The target is an RNA-binding protein from unclassified Planctomycetota, or possibly one domain of it.

Target sequence: MVADGMPRSISTLRDAVASFMEISGLSRQSLQDQVSRVWCELVGEDTAKNTRVSRTIRRGVLRVEVNSPTLLAELDGFRKADILHGLQERIKRKHIEGIRFKLGTGF

Starting nanobody, numbered sequentially along the chain: QVQLVESGGGLVQAGGSLRLSCAASGFTFSSRNMYWYRQAPGKEREWVAAISPDGDKTEYADSVKGRFTISRDNAKNTVYLQMNSLKPEDTAVYYCYVLYGRSYWGQGTQVTVSA

Backbone model:
């Protein structure tokens, strides 16, 4: 989505493609891809393999399933604050105020 | 560029002690949580301890609580792990870690605890 008259720090030739991102479906998919990529970069590939990040952020909360209780305890402690700060710095288009971790199975 | 260099590992008998150091550079050390992790052969890397930027809050994995102490010296950009009452199951490569825009790991230092 290109905001009327105020594109996000973008004055590049890429703006032509961005103007068609007004289709909310594409913008939502792009956000999902961004969240997944940023998650992996923030927590590292080994940790990312043992987590599943929700496809959506609801009421500012990113939900994350974790496949081991030990990793859950790690992430839900000091790391949660660091990761949340990193998400907020790198994902400006969506309000993120929290992360909710829970134990998941099947991965 | 962020750099983390661990030292202080070695061979020690069960019940002994070691002190690990991690020298940090390339980022604002005093503004970040610092972490120790370890990885035993054939196992996934696991979190060991964490310390807040000013050092007033610490957390430990249950397996090391009461035996290990994390500390930091912000004037020296160094984080420490004092390991007491060591057990053979503490044998691992120990890594210093920081999240500073992305994950950064040190090269690791080997700790081997013999029975």
């Amino acid at each position: 989505m290109v905001a009327d008259g105020m594109p996000r720090s973008i004055s590049t030739l890429r703006d032509a493609v961005a103007s068609f991102m007004e289709i909310s479906g594409l913008s939502r998919q792009s956000l999902q891809d961004q969240v997944s990529r940023v998650w992996c970069e923030l927590v590292g590939e080994d940790t990312a393999k043992n987590t599943r990040v929700s496809r959506t952020i609801r009421r500012g909360v990113l939900r994350v399933e974790v496949n081991s209780p030990t990793l859950l305890a790690e992430l839900d402690g000091f790391r949660k604050a660091d990761i949340l700060h990193g998400l907020q710095e790198r994902i400006k288009r969506k309000h993120i105020e929290g992360i909710r971790f829970k134990l998941g199975t099947g991965f | 560029q962020v750099q983390l260099v661990e030292s202080g590992g070695g061979l020690v008998q069960a019940g002994g002690s070691l002190r690990l150091s991690c020298a940090a550079s390339g980022f604002t050390f005093s503004s970040r949580n610092m972490y120790w992790y370890r990885q035993a052969p054939g196992k996934e890397r696991e979190w060991v301890a964490a310390i807040s930027p000013d050092g007033d809050k610490t957390e430990y994995a249950d397996s090391v609580k009461g035996r290990f102490t994390i500390s930091r010296d912000n004037a020296k950009n160094t984080v420490y792990l004092q390991m007491n009452s060591l057990k053979p199951e503490d044998t691992a490569v120990y890594y210093c870690y920081v999240l500073y825009g992305r994950s950064y790991w040190g090269q690791g230092t080997q700790v081997t605890v013999s029975a």

The structures and effects described here are a model's predictions and have not been measured.

Once P53S and L99Y were introduced, the nanobody became a much weaker binder in the model. Its Pro53, in CDR2, had made no lasting contact, while Leu99 in CDR3 had rested against the target's Leu42. The variant could not be placed reliably. Tyrosine may have been too bulky at 99, though losing proline could also have loosened CDR2.

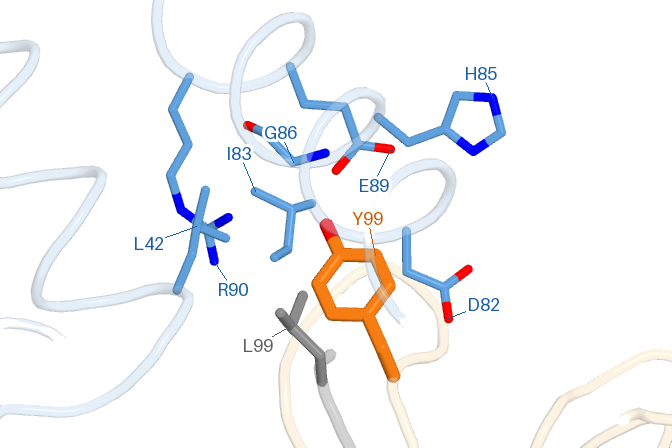
L99Y near the target's Leu42, Asp82 and Ile83, with the old side chain in gray, the new one in orange and target residues in blue. Here and below, any dashes link polar atoms that lie close in one sampled model; the description keeps to bonds found in a majority of the models.

Once K57F and T58Y were in the starting sequence, predicted affinity was far lower. In CDR2, Lys57 had lain against the target's Phe78, and Thr58 had only grazed it. Aromatic rings might seem natural partners for phenylalanine, but this design had no dependable binding mode, so contacts could not explain the loss.

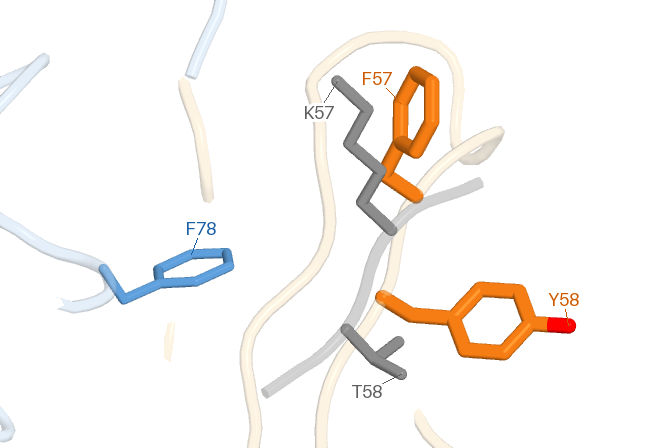
K57F and T58Y beside the target's Phe78.

As a result of L99G and G101M, computed affinity decreased sharply. Glycine removed the CDR3 side chain that had touched the target's Leu42, and methionine replaced a glycine whose backbone had hydrogen-bonded to the target's Arg90. The model found no convincing placement. Losing the hydrophobic bulk at 99 was a plausible cause.

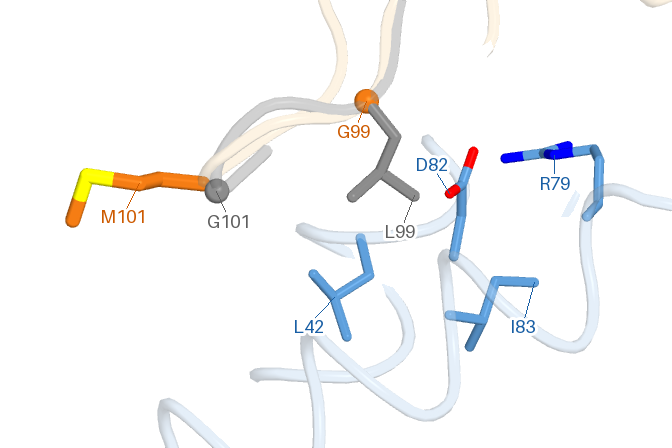
L99G and G101M, overlaid on the earlier design's pose, near the target's Leu42, Arg79, Asp82 and Ile83.

With A50K and G101L, the modelled association with the target seemed to improve. In CDR2, Lys50 kept alanine's contact with the target's Phe78 and added a hydrogen bond to its backbone, which suits a long side chain tipped with an amine. Leu101 preserved the backbone bond to the target's Arg90.

Elsewhere, the binder's Arg32 gained a salt bridge with Glu89 and its Trp47 met Phe78, while its Tyr37 and Glu59 lost hydrogen bonds to Arg79 and the Phe78 backbone, respectively. Either substitution could have driven the gain, and the pair became the current lead.

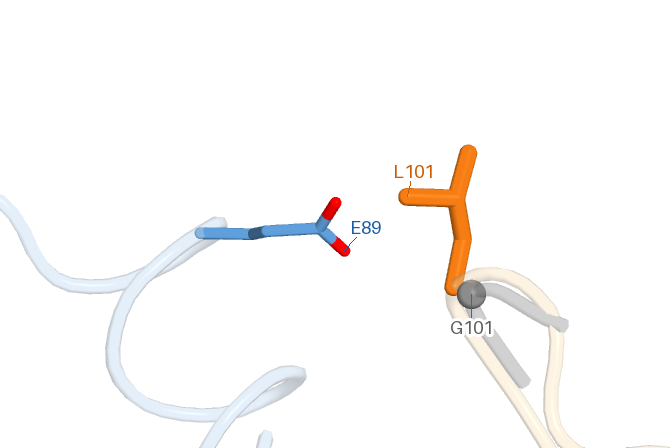
G101L near the target's Glu89.

Once E59Q and L99Y were introduced into that lead, it became a much weaker predicted binder, with no trustworthy placement. The binder's Glu59, in CDR2, had touched Phe78, and its Leu99 had sat among Leu42, Asp82 and Ile83. This second setback involving Tyr99 suggested that the spot was too snug for a ring, although the lost charge at 59 may also have mattered.

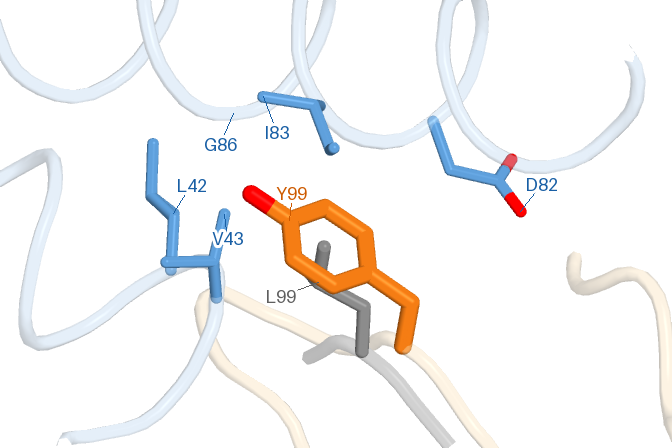
L99Y among the target's Leu42, Val43, Asp82, Ile83 and Gly86.

Once N33H and E59D were in the sequence, expected affinity was lower. Like the asparagine before it, His33 in CDR1 lay against the target's Asp82 and hydrogen-bonded to it. The shorter Asp59 still reached the target's Phe78. With the same contacts in place, the cause of the decline was unclear.

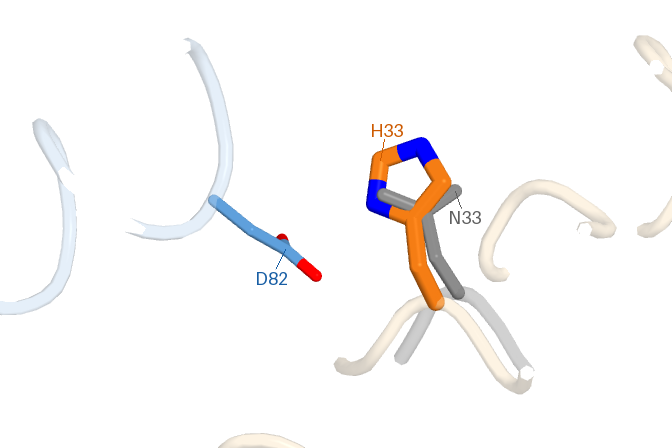
N33H beside the target's Asp82.

As a result of Y35F and L101Y, predicted affinity decreased. Tyr35 in CDR1 had leaned on the target's Arg79 and hydrogen-bonded to Asp82. Phenylalanine, lacking the hydroxyl, merely touched Asp82. Tyr101 kept the backbone bond to the target's Arg90 and added side-chain contact, but the binder's Lys50 and Glu59 stopped resting against Phe78. Leaving a carboxylate without one of its donors may have outweighed the new contact.

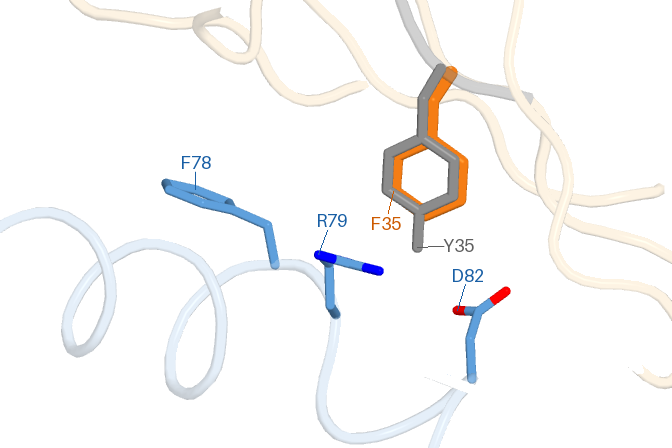
Y35F near the target's Phe78, Arg79 and Asp82.

With Y35N and K50N, association seemed to deteriorate badly, and the model could not settle on a complex. Asparagine can donate hydrogen bonds, but it was probably too short to replace either the binder's Tyr35 at Arg79 and Asp82 or its Lys50 at Phe78.

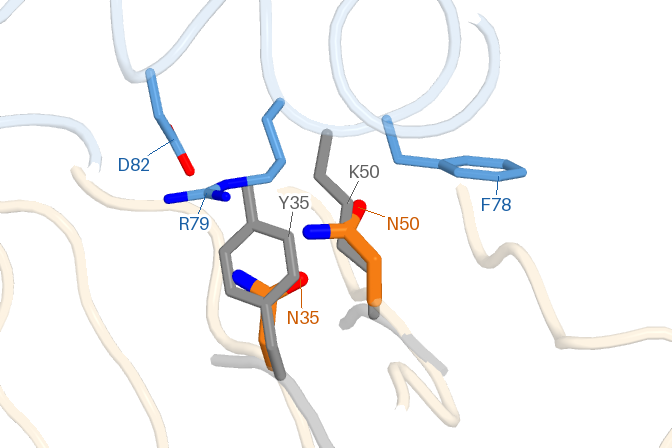
Y35N and K50N near the target's Phe78, Arg79 and Asp82.

Once Y97F and L99I were introduced, the nanobody became a tighter binder in the prediction. In CDR3, Phe97 lay against the target's Arg79, where tyrosine had made a hydrogen bond. Ile99 kept leucine's contact with the target's Asp82 but not those with Leu42 and Ile83.

The binder's Leu101 also settled against Arg90, while its Lys50 lost close contact with Phe78 and its Ser103 lost a bond to the Leu42 backbone. Branched isoleucine may have seated the loop better, but the contacts did not clearly account for the gain. Both substitutions joined the current lead.

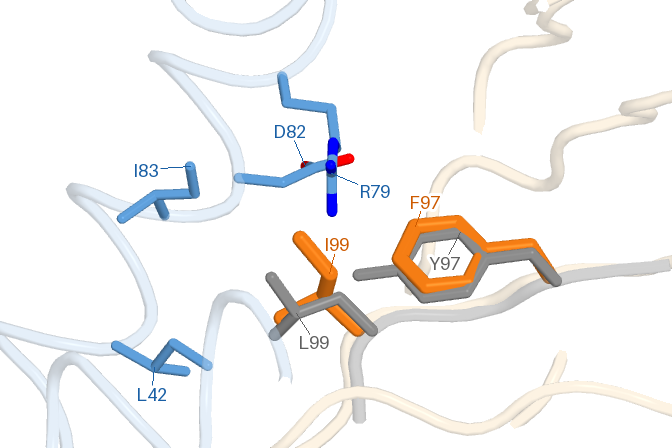
Y97F and L99I near the target's Leu42, Arg79, Asp82 and Ile83.

Once N33R and F97H were in the sequence, computed affinity was much lower. The binder's Arg33 turned a hydrogen bond with Asp82 into a salt bridge, and its His97 hydrogen-bonded to Arg79 instead of lying against it. Its Ser103 gained bonds to Arg79 and the Leu42 backbone too. Extra polar contacts were no guarantee of a better design: arginine may have crowded position 33, or histidine may have covered Arg79 less well than a six-membered ring.

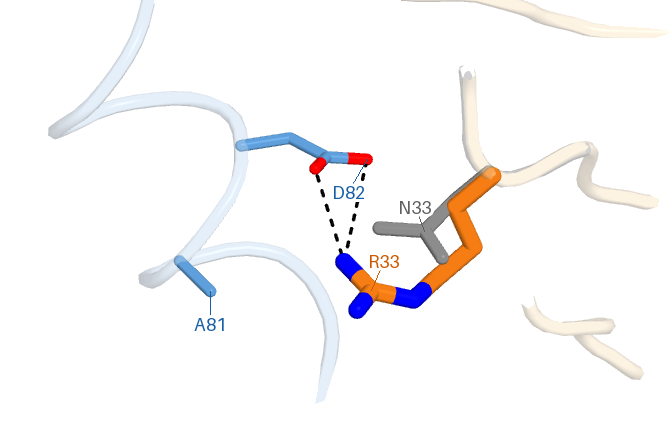
N33R beside the target's Ala81 and Asp82.

As a result of R32N and F97L, modelled affinity fell steeply. Arg32 in CDR1 had formed a salt bridge with the target's Glu89 and a hydrogen bond with His85, whereas short, neutral asparagine held no lasting contact. Leu97 only brushed the target's Arg79. The binder's Ile99 now reached Arg79 and its Ser103 bonded to the Leu42 backbone, but these apparently could not replace a charge pair and an aromatic face.

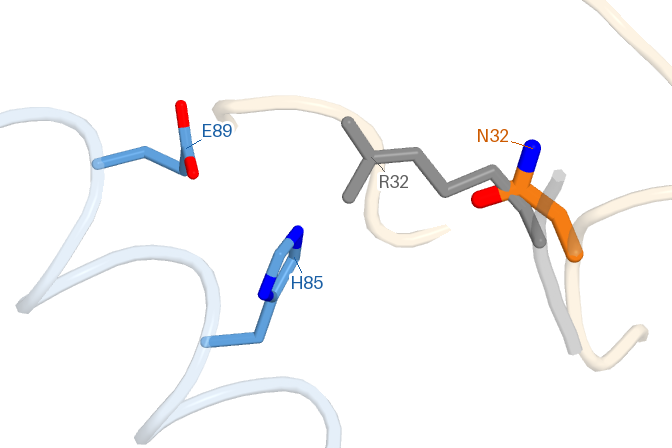
R32N near the target's His85 and Glu89.

With R32N and R102G, the predicted association seemed to deteriorate greatly. The binder again lost its links to His85 and Glu89. In CDR3, Arg102 had rested on the target's Glu41, while glycine only skimmed Glu41 and Leu42, and the nanobody shifted position. Removing positive charges beside two glutamates probably cost both attraction and anchoring.

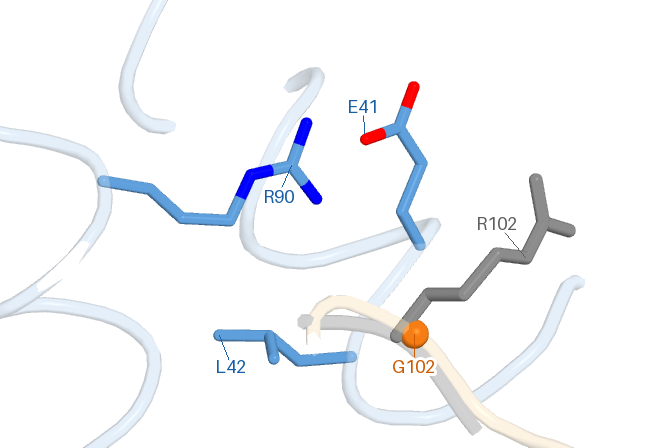
R102G near the target's Glu41, Leu42 and Arg90.

Once L101V and S103N were introduced, the design became a far weaker binder by the model's estimate. Val101 kept both the backbone bond and the side-chain contact with the target's Arg90. Asn103, also in CDR3, retained the backbone-to-backbone bond with the target's Glu41, traded serine's other bond to that backbone for one to the Val43 backbone, and touched Leu42. So modest a rearrangement did not explain so large a loss.

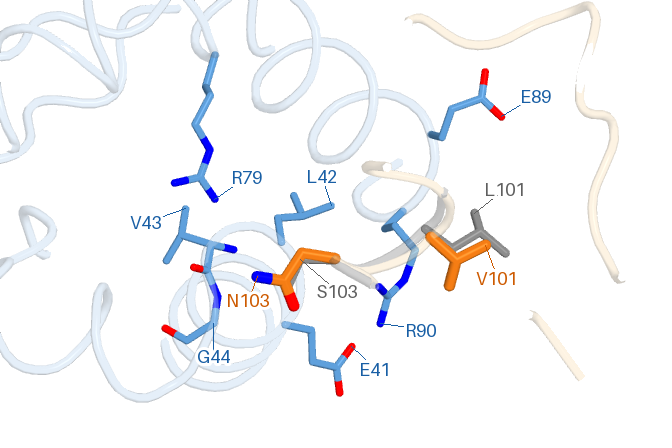
L101V and S103N near the target's Glu41, Leu42, Val43 and Arg90.

Once F97Y and L101M were in the sequence, predicted affinity was higher. The restored Tyr97 both lay against the target's Arg79 and hydrogen-bonded to it, and the binder's Ser103 regained its bond to the Leu42 backbone. Met101 made the same Arg90 contacts as leucine, and its flexible chain may have fitted well along the arginine. The credit could not be divided, and both substitutions entered the current lead.

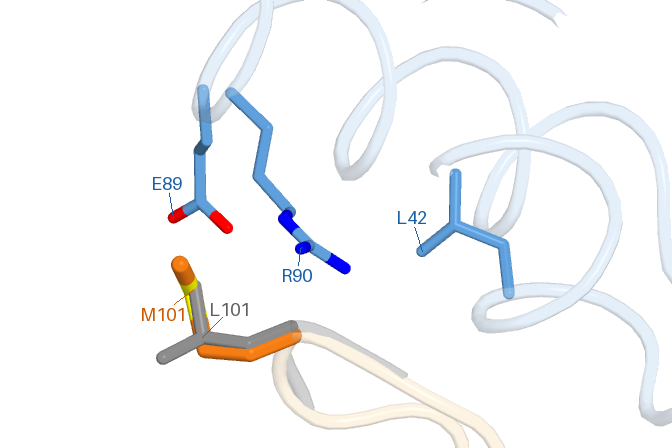
L101M near the target's Leu42, Glu89 and Arg90.

As a result of N33Q and I99V, expected affinity decreased substantially. The binder's Gln33 still hydrogen-bonded to Asp82 but no longer nestled against it. Its Ile99 had pressed on Arg79 and Asp82, whereas valine, one carbon smaller, only grazed Leu42 and Asp82. Although the binder's Lys50 regained close contact with Phe78, the looser fit around Asp82 probably mattered more.

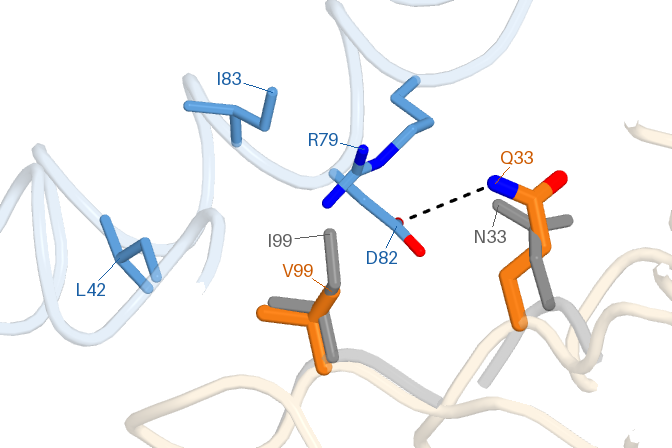
N33Q and I99V near the target's Leu42, Arg79, Asp82 and Ile83.

With R32N and R102S, the computed association seemed to deteriorate severely. The binder's Ser102 hydrogen-bonded to the backbone of Glu41, where arginine had rested against that residue, and Asn32 once more lost the Glu89 salt bridge. Every design with R32N had fared badly, which pointed to that bridge, though the substitution was never tried alone.

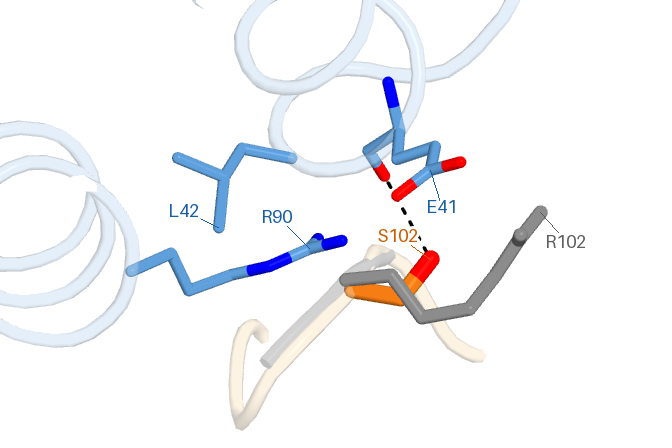
R102S near the target's Glu41, Leu42 and Arg90.

The best design overall was the lead made with F97Y and L101M. It differed from the start by A50K, L99I and G101M, had a confidently modelled interface, and was predicted to bind far better.

Final sequence: QVQLVESGGGLVQAGGSLRLSCAASGFTFSSRNMYWYRQAPGKEREWVAKISPDGDKTEYADSVKGRFTISRDNAKNTVYLQMNSLKPEDTAVYYCYVIYMRSYWGQGTQVTVSA

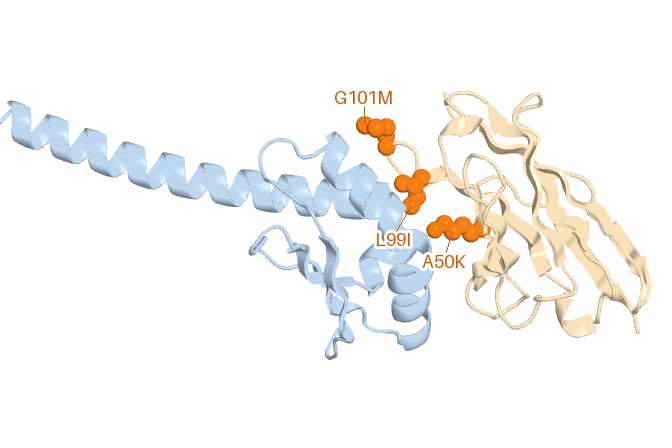
The final complex, with the target in pale blue, the binder in pale orange and the side chains that differ from the start as orange spheres.

The predictions favored a binder centered on the target's Phe78, Arg79 and Asp82. On the nanobody, that meant a compact Asn33 and a hydroxyl-bearing Tyr35 at Asp82, a six-membered aromatic ring at 97 against Arg79, and a medium hydrophobic side chain at 99, with isoleucine in the best design. Lys50 reached the Phe78 backbone, Glu59 touched that residue, and the framework's Tyr37 and Trp47 covered the target's Glu74.

Toward the edges, the model favored arginines at binder positions 32 and 102, facing Glu89 and Glu41, methionine or leucine at 101 along Arg90, and a small Ser103 against the target's backbone. Since substitutions always came in pairs, the warnings are tentative, but the predictions argued against tyrosine, glycine or valine at 99, larger residues at 33, histidine or leucine at 97, aromatics at 57 and 58, and giving up Tyr35 or either arginine.